# Mutating an antibody Fv against a nematode cysteine dioxygenase

The target is cysteine dioxygenase from Rhabditida: MDTLIRKLREIFEDDEIDIDEVRLLLESYSSCKADWKKYAHFDPHKYTRNLVDRGNGKYNLMILCWAPGLGSNIHDHTNSHCFVKVLDGTLRESRFAWPETEDTVPMKQISQTDALTNDVTYMSDELGLHRMENPSHVENAVSLHLYIPPYQDCQIFDQRTGVKQTCTVTFYTKYGRKVDYRGSKEGKLKHVDTSGPSICGSSHHSASG

The starting binder is an antibody Fv: VH: EVKLLESGPGLVAPSESLSITCTISGFSLTRYGVSWIRQPPGKGLEWLGVIGKDGDTYFNSLFKSRLSITRDNSKSQVFLEMDSLQTDDTAMYYCAKVNLLGALSYWGQGTSVTVSS VL: EIVMTQSPKFMSTSIGDRVNITCKATQNIGEYLTWYQQKPGQSPQALIFLAKIQSTGVPARFTGSGSGTDFTLTINNVKSEDLADYFCLQHSSGPSTFGSGTKLEIK

The site is a largely helical, strongly acidic surface near the target's N-terminus. Glu10, Glu13, Asp14, Glu16, Asp18, Asp20, Glu21 and Glu27 supply the charge, with the hydrophobic Ile11, Leu24 and Leu25 among them. At the start, CDR-H1 and CDR-H2 face the stretch from Glu10 to Asp14, CDR-H3 lies against Ile11, Glu21 and Leu24, and CDR-L2 follows the helix from Asp20 to Ser28.

Binder residues carry H: or L: for the heavy or light chain, target residues have no prefix, and numbering is sequential along each chain. All structures and binding effects here are computed, and none has been tested experimentally. Each candidate is built on and compared with the reference, meaning the best design so far.

## H:Lys97 to Arg, H:Asn99 to Phe, H:Leu101 to Val and H:Tyr106 to His

Together, these CDR-H3 mutations are predicted to weaken binding. In the reference, H:Lys97 forms salt bridges with Asp18 and Glu21, H:Tyr106 hydrogen-bonds to Asp18, H:Leu101 rests against Leu24 and Ser28, and H:Asn99 grazes Glu21 and Leu24. The candidate cannot be placed reliably on the target, so we cannot tell which change does the damage.

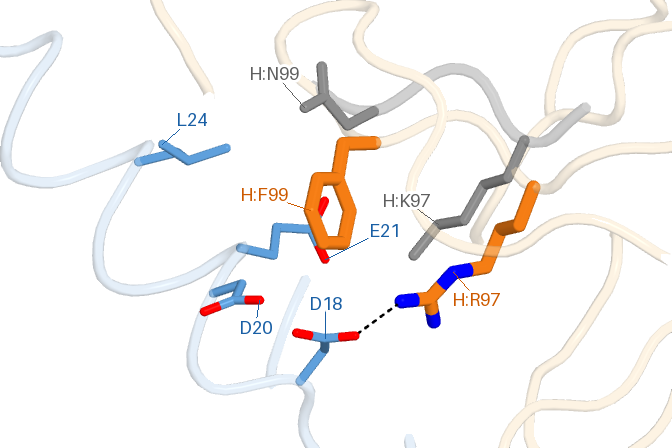
H:Asn99 to Phe and H:Lys97 to Arg, with old side chains in gray, new ones in orange, and target residues Asp18, Asp20, Glu21 and Leu24 in blue. Here and below, any dashes link polar atoms that lie close in one sampled model; the text counts only contacts that most of the models share.

## H:Lys53 to His and L:Leu50 to Ser

The predicted effect of this pair is strongly negative. H:Lys53 in CDR-H2 makes a salt bridge with Glu10, and L:Leu50 in CDR-L2 covers Leu24 and Ser28. The new binding mode is uncertain, but a mostly neutral histidine and a small serine would plausibly give up both charge pairing and hydrophobic cover.

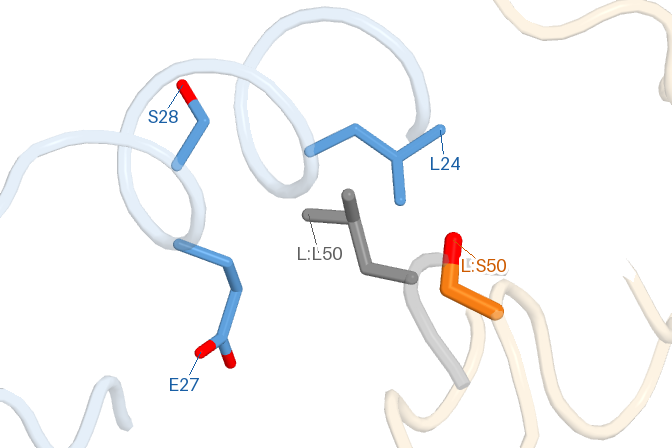
L:Leu50 to Ser beside target Leu24, Glu27 and Ser28.

## H:Gly26 to Asn and H:Tyr106 to Lys

Predicted binding is reduced by these two mutations. H:Gly26 in CDR-H1 only brushes Asp14, whereas H:Tyr106 both leans on Asp18 and hydrogen-bonds to it. Lysine might seem a natural partner for aspartate, yet no dependable complex emerges. Losing either the aromatic ring or glycine's backbone freedom could be responsible.

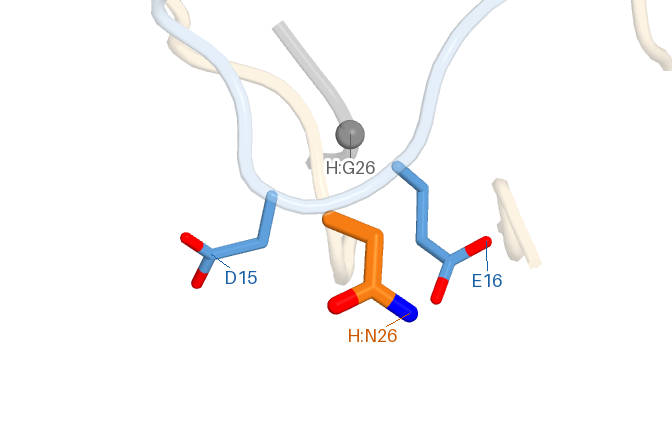
H:Gly26 to Asn near target Asp15 and Glu16.

## H:Arg31 to His and L:Glu31 to Lys

This pair is predicted to strengthen binding greatly, and the candidate becomes the reference. In CDR-H1, the arginine lies against Glu10 and Glu13 and forms a salt bridge with Asp14; histidine instead sits against Glu13 and Asp14 and hydrogen-bonds to both. In CDR-L1, the glutamate has no lasting contact, while lysine reaches Ser28 and hydrogen-bonds to the backbone of Glu27 and Ser28.

Reversing a negative charge beside an acidic helix end makes chemical sense, although the two contributions cannot be separated. The gain comes despite the loss of the H:Lys97 salt bridge to Glu21, the H:Tyr106 packing against Asp18 and the L:Ser55 hydrogen bond to Asp20.

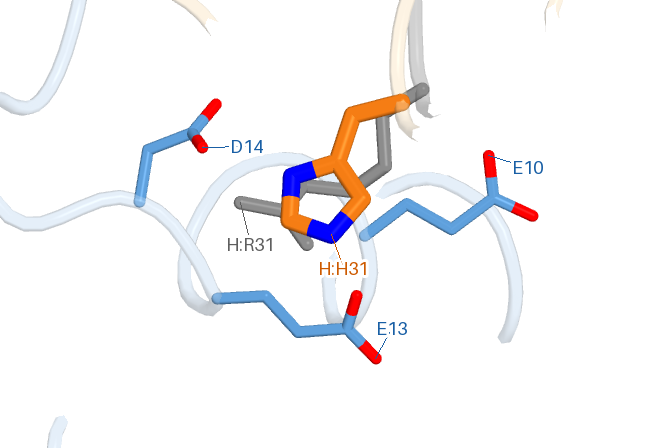
H:Arg31 to His with target Glu10, Glu13 and Asp14.

## H:His31 to Tyr and L:Tyr32 to Leu

The combination is computed to be unfavorable. Tyrosine still touches Glu13 and Asp14 but lacks the histidine's hydrogen bonds, which may outweigh the return of the H:Lys97 salt bridge to Glu21. Neither residue at L:32 in CDR-L1 engages the target consistently, though an indirect effect there is possible.

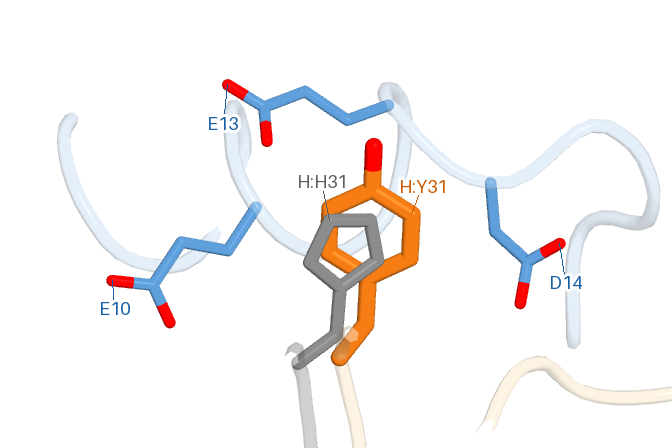
H:His31 to Tyr with target Glu10, Glu13 and Asp14.

## H:Lys53 to Arg

On its own, H:Lys53 to Arg is predicted to weaken binding, so lysine stays. Arginine keeps the salt bridge to Glu10, lies against that residue and also pairs with Glu13. These contacts look richer and do not explain the result.

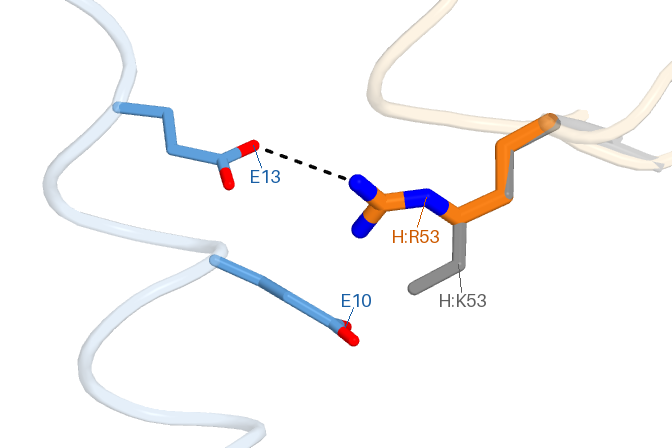
H:Lys53 to Arg near target Glu10 and Glu13, with the old binder superimposed on the new pose.

## H:Leu100 to Val

Predicted binding is improved by H:Leu100 to Val, and the mutation is carried forward. In CDR-H3, the leucine contacts Lys7, Ile11 and Glu21, with a backbone hydrogen bond to Glu21. Valine keeps that bond and the packing against Ile11 and Glu21, while the Lys7 contact becomes a backbone hydrogen bond. The shorter side chain may let the loop settle closer to the helices.

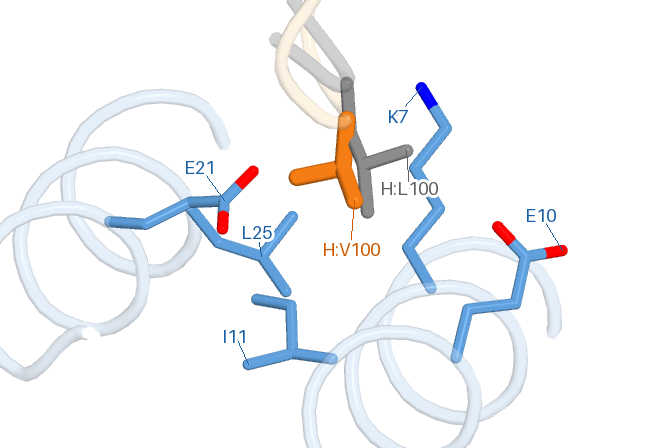
H:Leu100 to Val among target Lys7, Glu10, Ile11, Glu21 and Leu25.

## H:Ser28 to Asn, H:Tyr32 to Gln, H:Leu101 to Met and H:Tyr106 to Lys

This set is computed to be highly unfavorable. In CDR-H1 of the reference, H:Ser28 is marginal to the interface, but H:Tyr32 presses against Glu21 and hydrogen-bonds to it. The H:Tyr106 bond to Asp18 and the fit of H:Leu101 against Leu24 and Ser28 are also at stake. With no trustworthy model of the new complex, the loss cannot be assigned to any one of them.

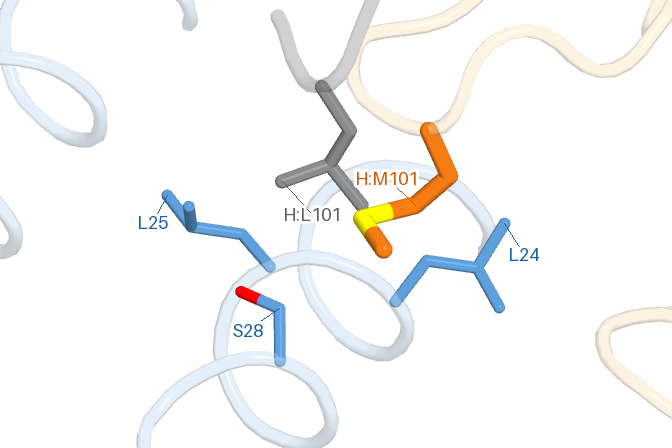
H:Leu101 to Met beside target Leu24, Leu25 and Ser28.

## H:Ser28 to His, H:His31 to Asn, H:Lys53 to Tyr and H:Tyr106 to Asn

These mutations sharply reduce predicted binding. They replace the residues that bond to Asp14 (H:His31), Glu10 (H:Lys53) and Asp18 (H:Tyr106), along with the peripheral serine. Disturbing so many carboxylate partners at once is a likely cause, although the candidate's position is too uncertain to read new contacts.

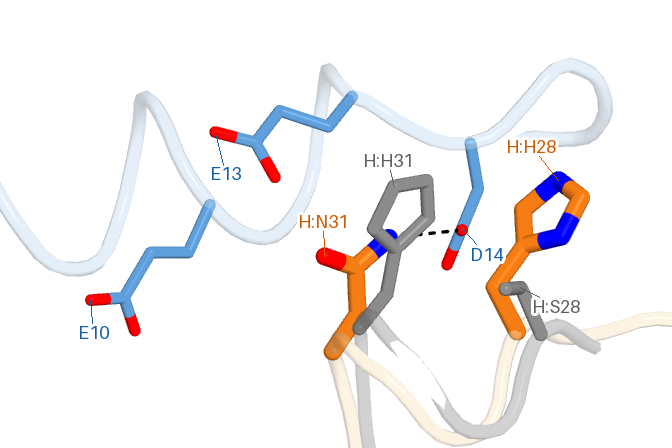
H:His31 to Asn and H:Ser28 to His near target Glu10, Glu13 and Asp14.

## H:Tyr32 to Arg, H:Val98 to Ala, L:Ile53 to Val and L:Gln54 to Arg

The predicted effect is positive, and all four mutations enter the reference. Where H:Tyr32 offers Glu21 a neutral hydrogen bond, arginine forms salt bridges with both Asp14 and Glu21. Its neighbor H:His31 lets go of Asp14 and bonds to the Glu13 backbone.

In CDR-L2, L:Val53 keeps the isoleucine's contacts with Leu24 and Glu27, while L:Arg54 loses the glutamine's backbone hydrogen bond to Arg23. Position H:98 in CDR-H3 has no persistent contact before or after. H:Arg32 is the most obvious source of the gain, but no candidate isolates it.

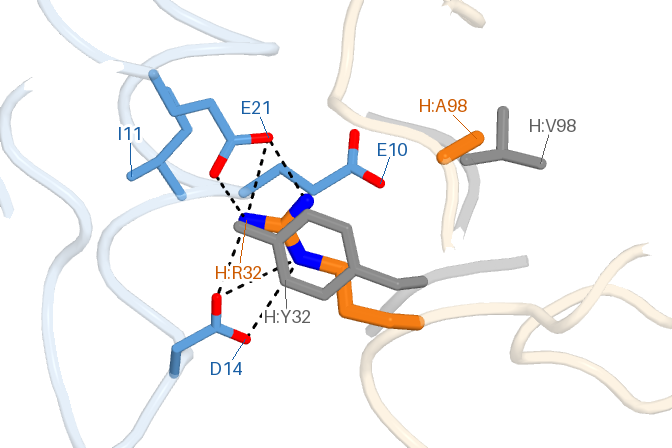
H:Tyr32 to Arg and H:Val98 to Ala with target Glu10, Ile11, Asp14 and Glu21.

## H:Lys53 to Arg and L:Gly30 to Asp

Predicted binding is essentially unchanged by this pair, and the reference stands. Arginine trades the lysine's salt bridge to Glu10 for one to Glu13, apparently an even exchange. Position L:30 in CDR-L1 has no stable target contact as either glycine or aspartate.

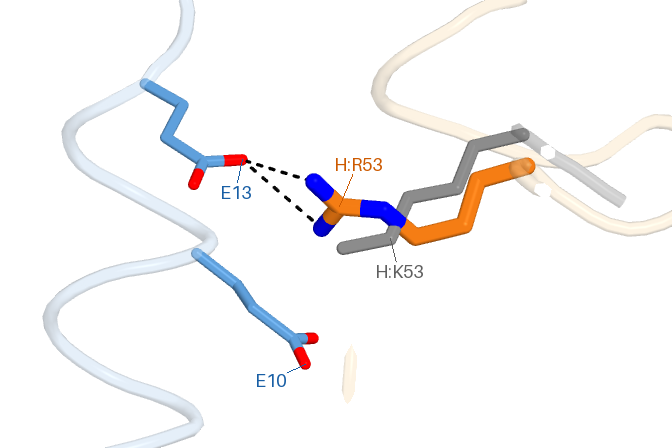
H:Lys53 to Arg with target Glu10 and Glu13.

## H:Lys53 to Arg on the current reference

Alone in this background, H:Lys53 to Arg is computed to be about neutral and is not kept. The salt bridge again moves from Glu10 to Glu13. The matching outcome suggests that L:Gly30 to Asp contributes little to the preceding candidate.

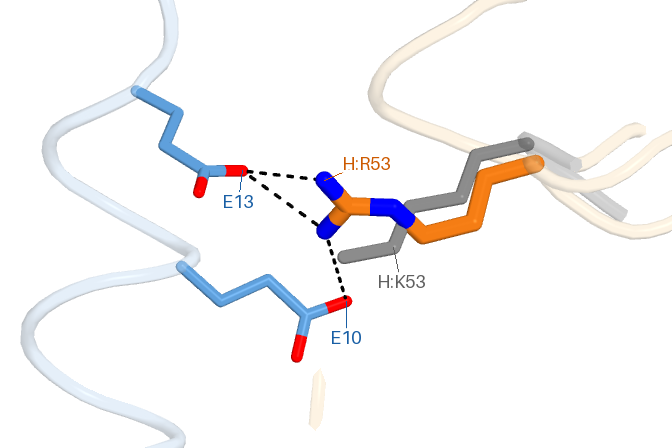
The single mutation H:Lys53 to Arg beside target Glu10 and Glu13.

## H:Lys53 to Arg and L:Pro95 to Ile

This pair leaves predicted binding about where it is, and neither mutation is retained. Arginine now pairs with both Glu10 and Glu13, while L:95 in CDR-L3 stays out of steady contact. Elsewhere, H:His31 switches its hydrogen bond from the Glu13 backbone to Asp14, H:Val100 swaps packing against Lys7 for a backbone hydrogen bond, and H:Glu1 loses its backbone bond to Glu16. These shifts may simply cancel.

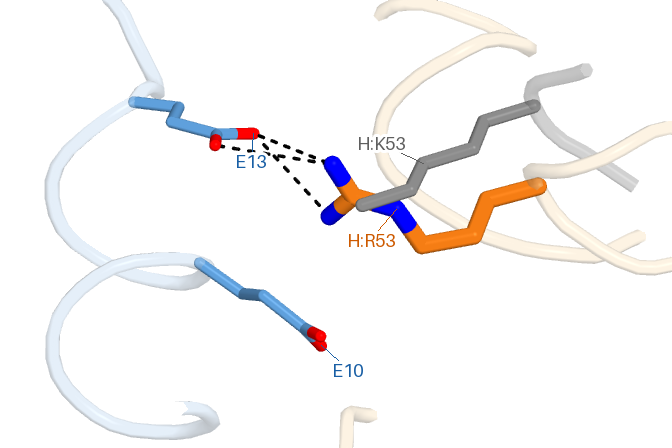
H:Lys53 to Arg shown against target Glu10 and Glu13.

## H:Asn99 to Arg, L:Lys31 to Phe, L:Tyr32 to Thr and L:Leu50 to Tyr

These four are predicted to weaken binding severely. In the reference, H:Asn99 touches Glu21, L:Tyr32 skims Ser28, L:Leu50 fits against Leu24, Glu27 and Ser28, and L:Lys31 bonds to the backbone at the helix end. Phenylalanine cannot reproduce the lysine side chain's hydrogen bonding, and the larger arginine and tyrosine may crowd the helix. Both ideas remain inference, since no convincing bound arrangement is found.

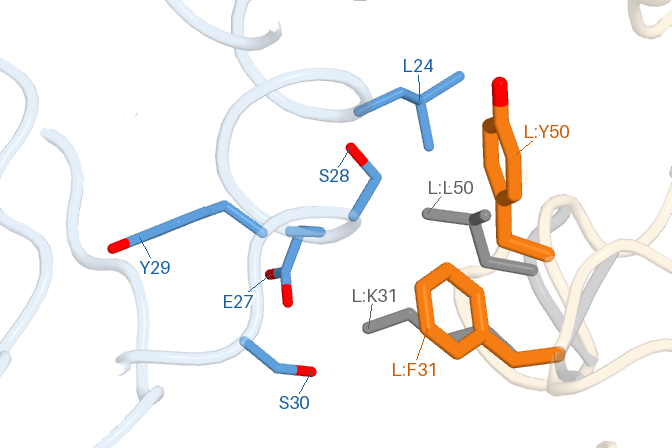
L:Leu50 to Tyr and L:Lys31 to Phe, overlaid on the earlier design's pose, with target Leu24, Glu27, Ser28, Tyr29 and Ser30.

## H:Asp56 to Glu

H:Asp56 to Glu has no appreciable predicted effect, so aspartate remains. This CDR-H2 position keeps its charge and makes no sustained contact with the target in either form.

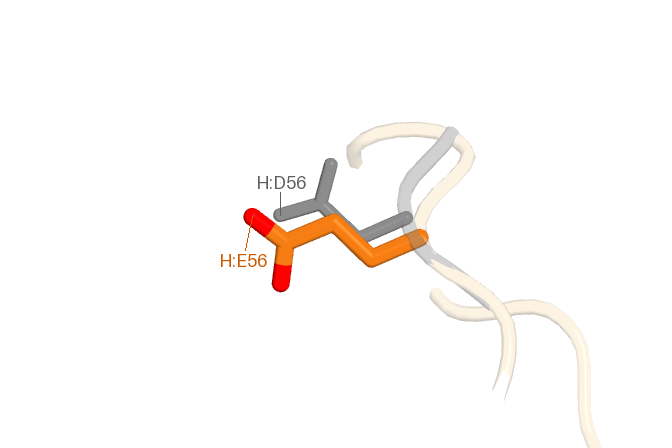
H:Asp56 to Glu, with no target residue close enough to draw.

## H:Leu101 to Gly

Predicted binding is greatly reduced by H:Leu101 to Gly. The leucine covers Leu24, Leu25 and Ser28, and without it the Fv has no well-defined position on the target. Here the loss belongs to a single mutation, probably through missing hydrophobic contact and perhaps also a more flexible CDR-H3.

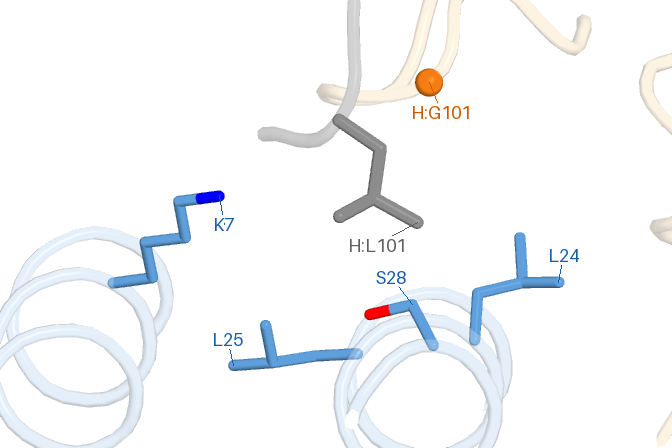
H:Leu101 to Gly with target Lys7, Leu24, Leu25 and Ser28.

## The final design

The best design overall is the last reference: VH: EVKLLESGPGLVAPSESLSITCTISGFSLTHRGVSWIRQPPGKGLEWLGVIGKDGDTYFNSLFKSRLSITRDNSKSQVFLEMDSLQTDDTAMYYCAKANVLGALSYWGQGTSVTVSS VL: EIVMTQSPKFMSTSIGDRVNITCKATQNIGKYLTWYQQKPGQSPQALIFLAKVRSTGVPARFTGSGSGTDFTLTINNVKSEDLADYFCLQHSSGPSTFGSGTKLEIK

It carries H:Arg31 to His, H:Tyr32 to Arg, H:Val98 to Ala, H:Leu100 to Val, L:Glu31 to Lys, L:Ile53 to Val and L:Gln54 to Arg. Its predicted binding is much improved over the start, and its interface is modeled with confidence.

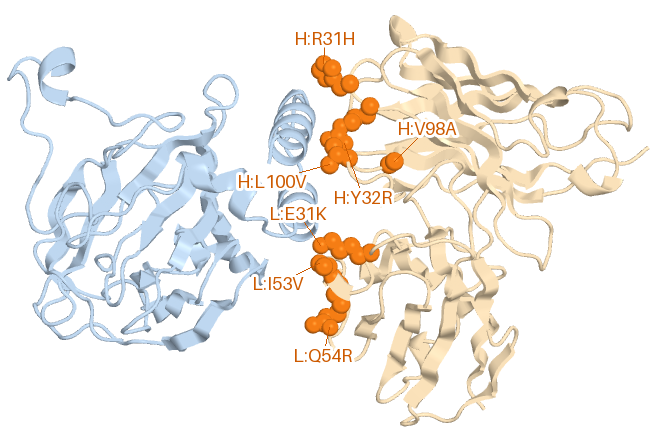
The final complex, with the target in pale blue, the binder in pale orange and side chains that differ from the start as orange spheres.

## What this target wants from a binder

The predictions favor an aliphatic center: a compact valine at H:100 against Ile11 and Leu25, and a leucine at H:101 over Leu24 and Leu25. L:Leu50, L:Val53 and the framework residue L:Phe49 complete the cover of Leu24.

Around that center, they favor cations and hydrogen-bond donors matched to particular acceptors. H:Arg32 pairs with Asp14 and Glu21, and H:Lys53 with Glu10. H:His31 bonds to the Glu13 backbone, H:Tyr106 to Asp18, L:Thr56 to Asp20, and L:Lys31 to the backbone of Glu27 and Ser28.

The clearest thing to avoid is removing the H:Leu101 side chain. Candidates that replace H:Tyr106 or L:Leu50, or remove the charge at H:53 or L:31, also have weaker predicted binding, although each includes other mutations. More positive charge or more salt bridges is no guarantee on this acidic surface: arginine at H:53 is never computed to improve on lysine, even when it reaches both Glu10 and Glu13.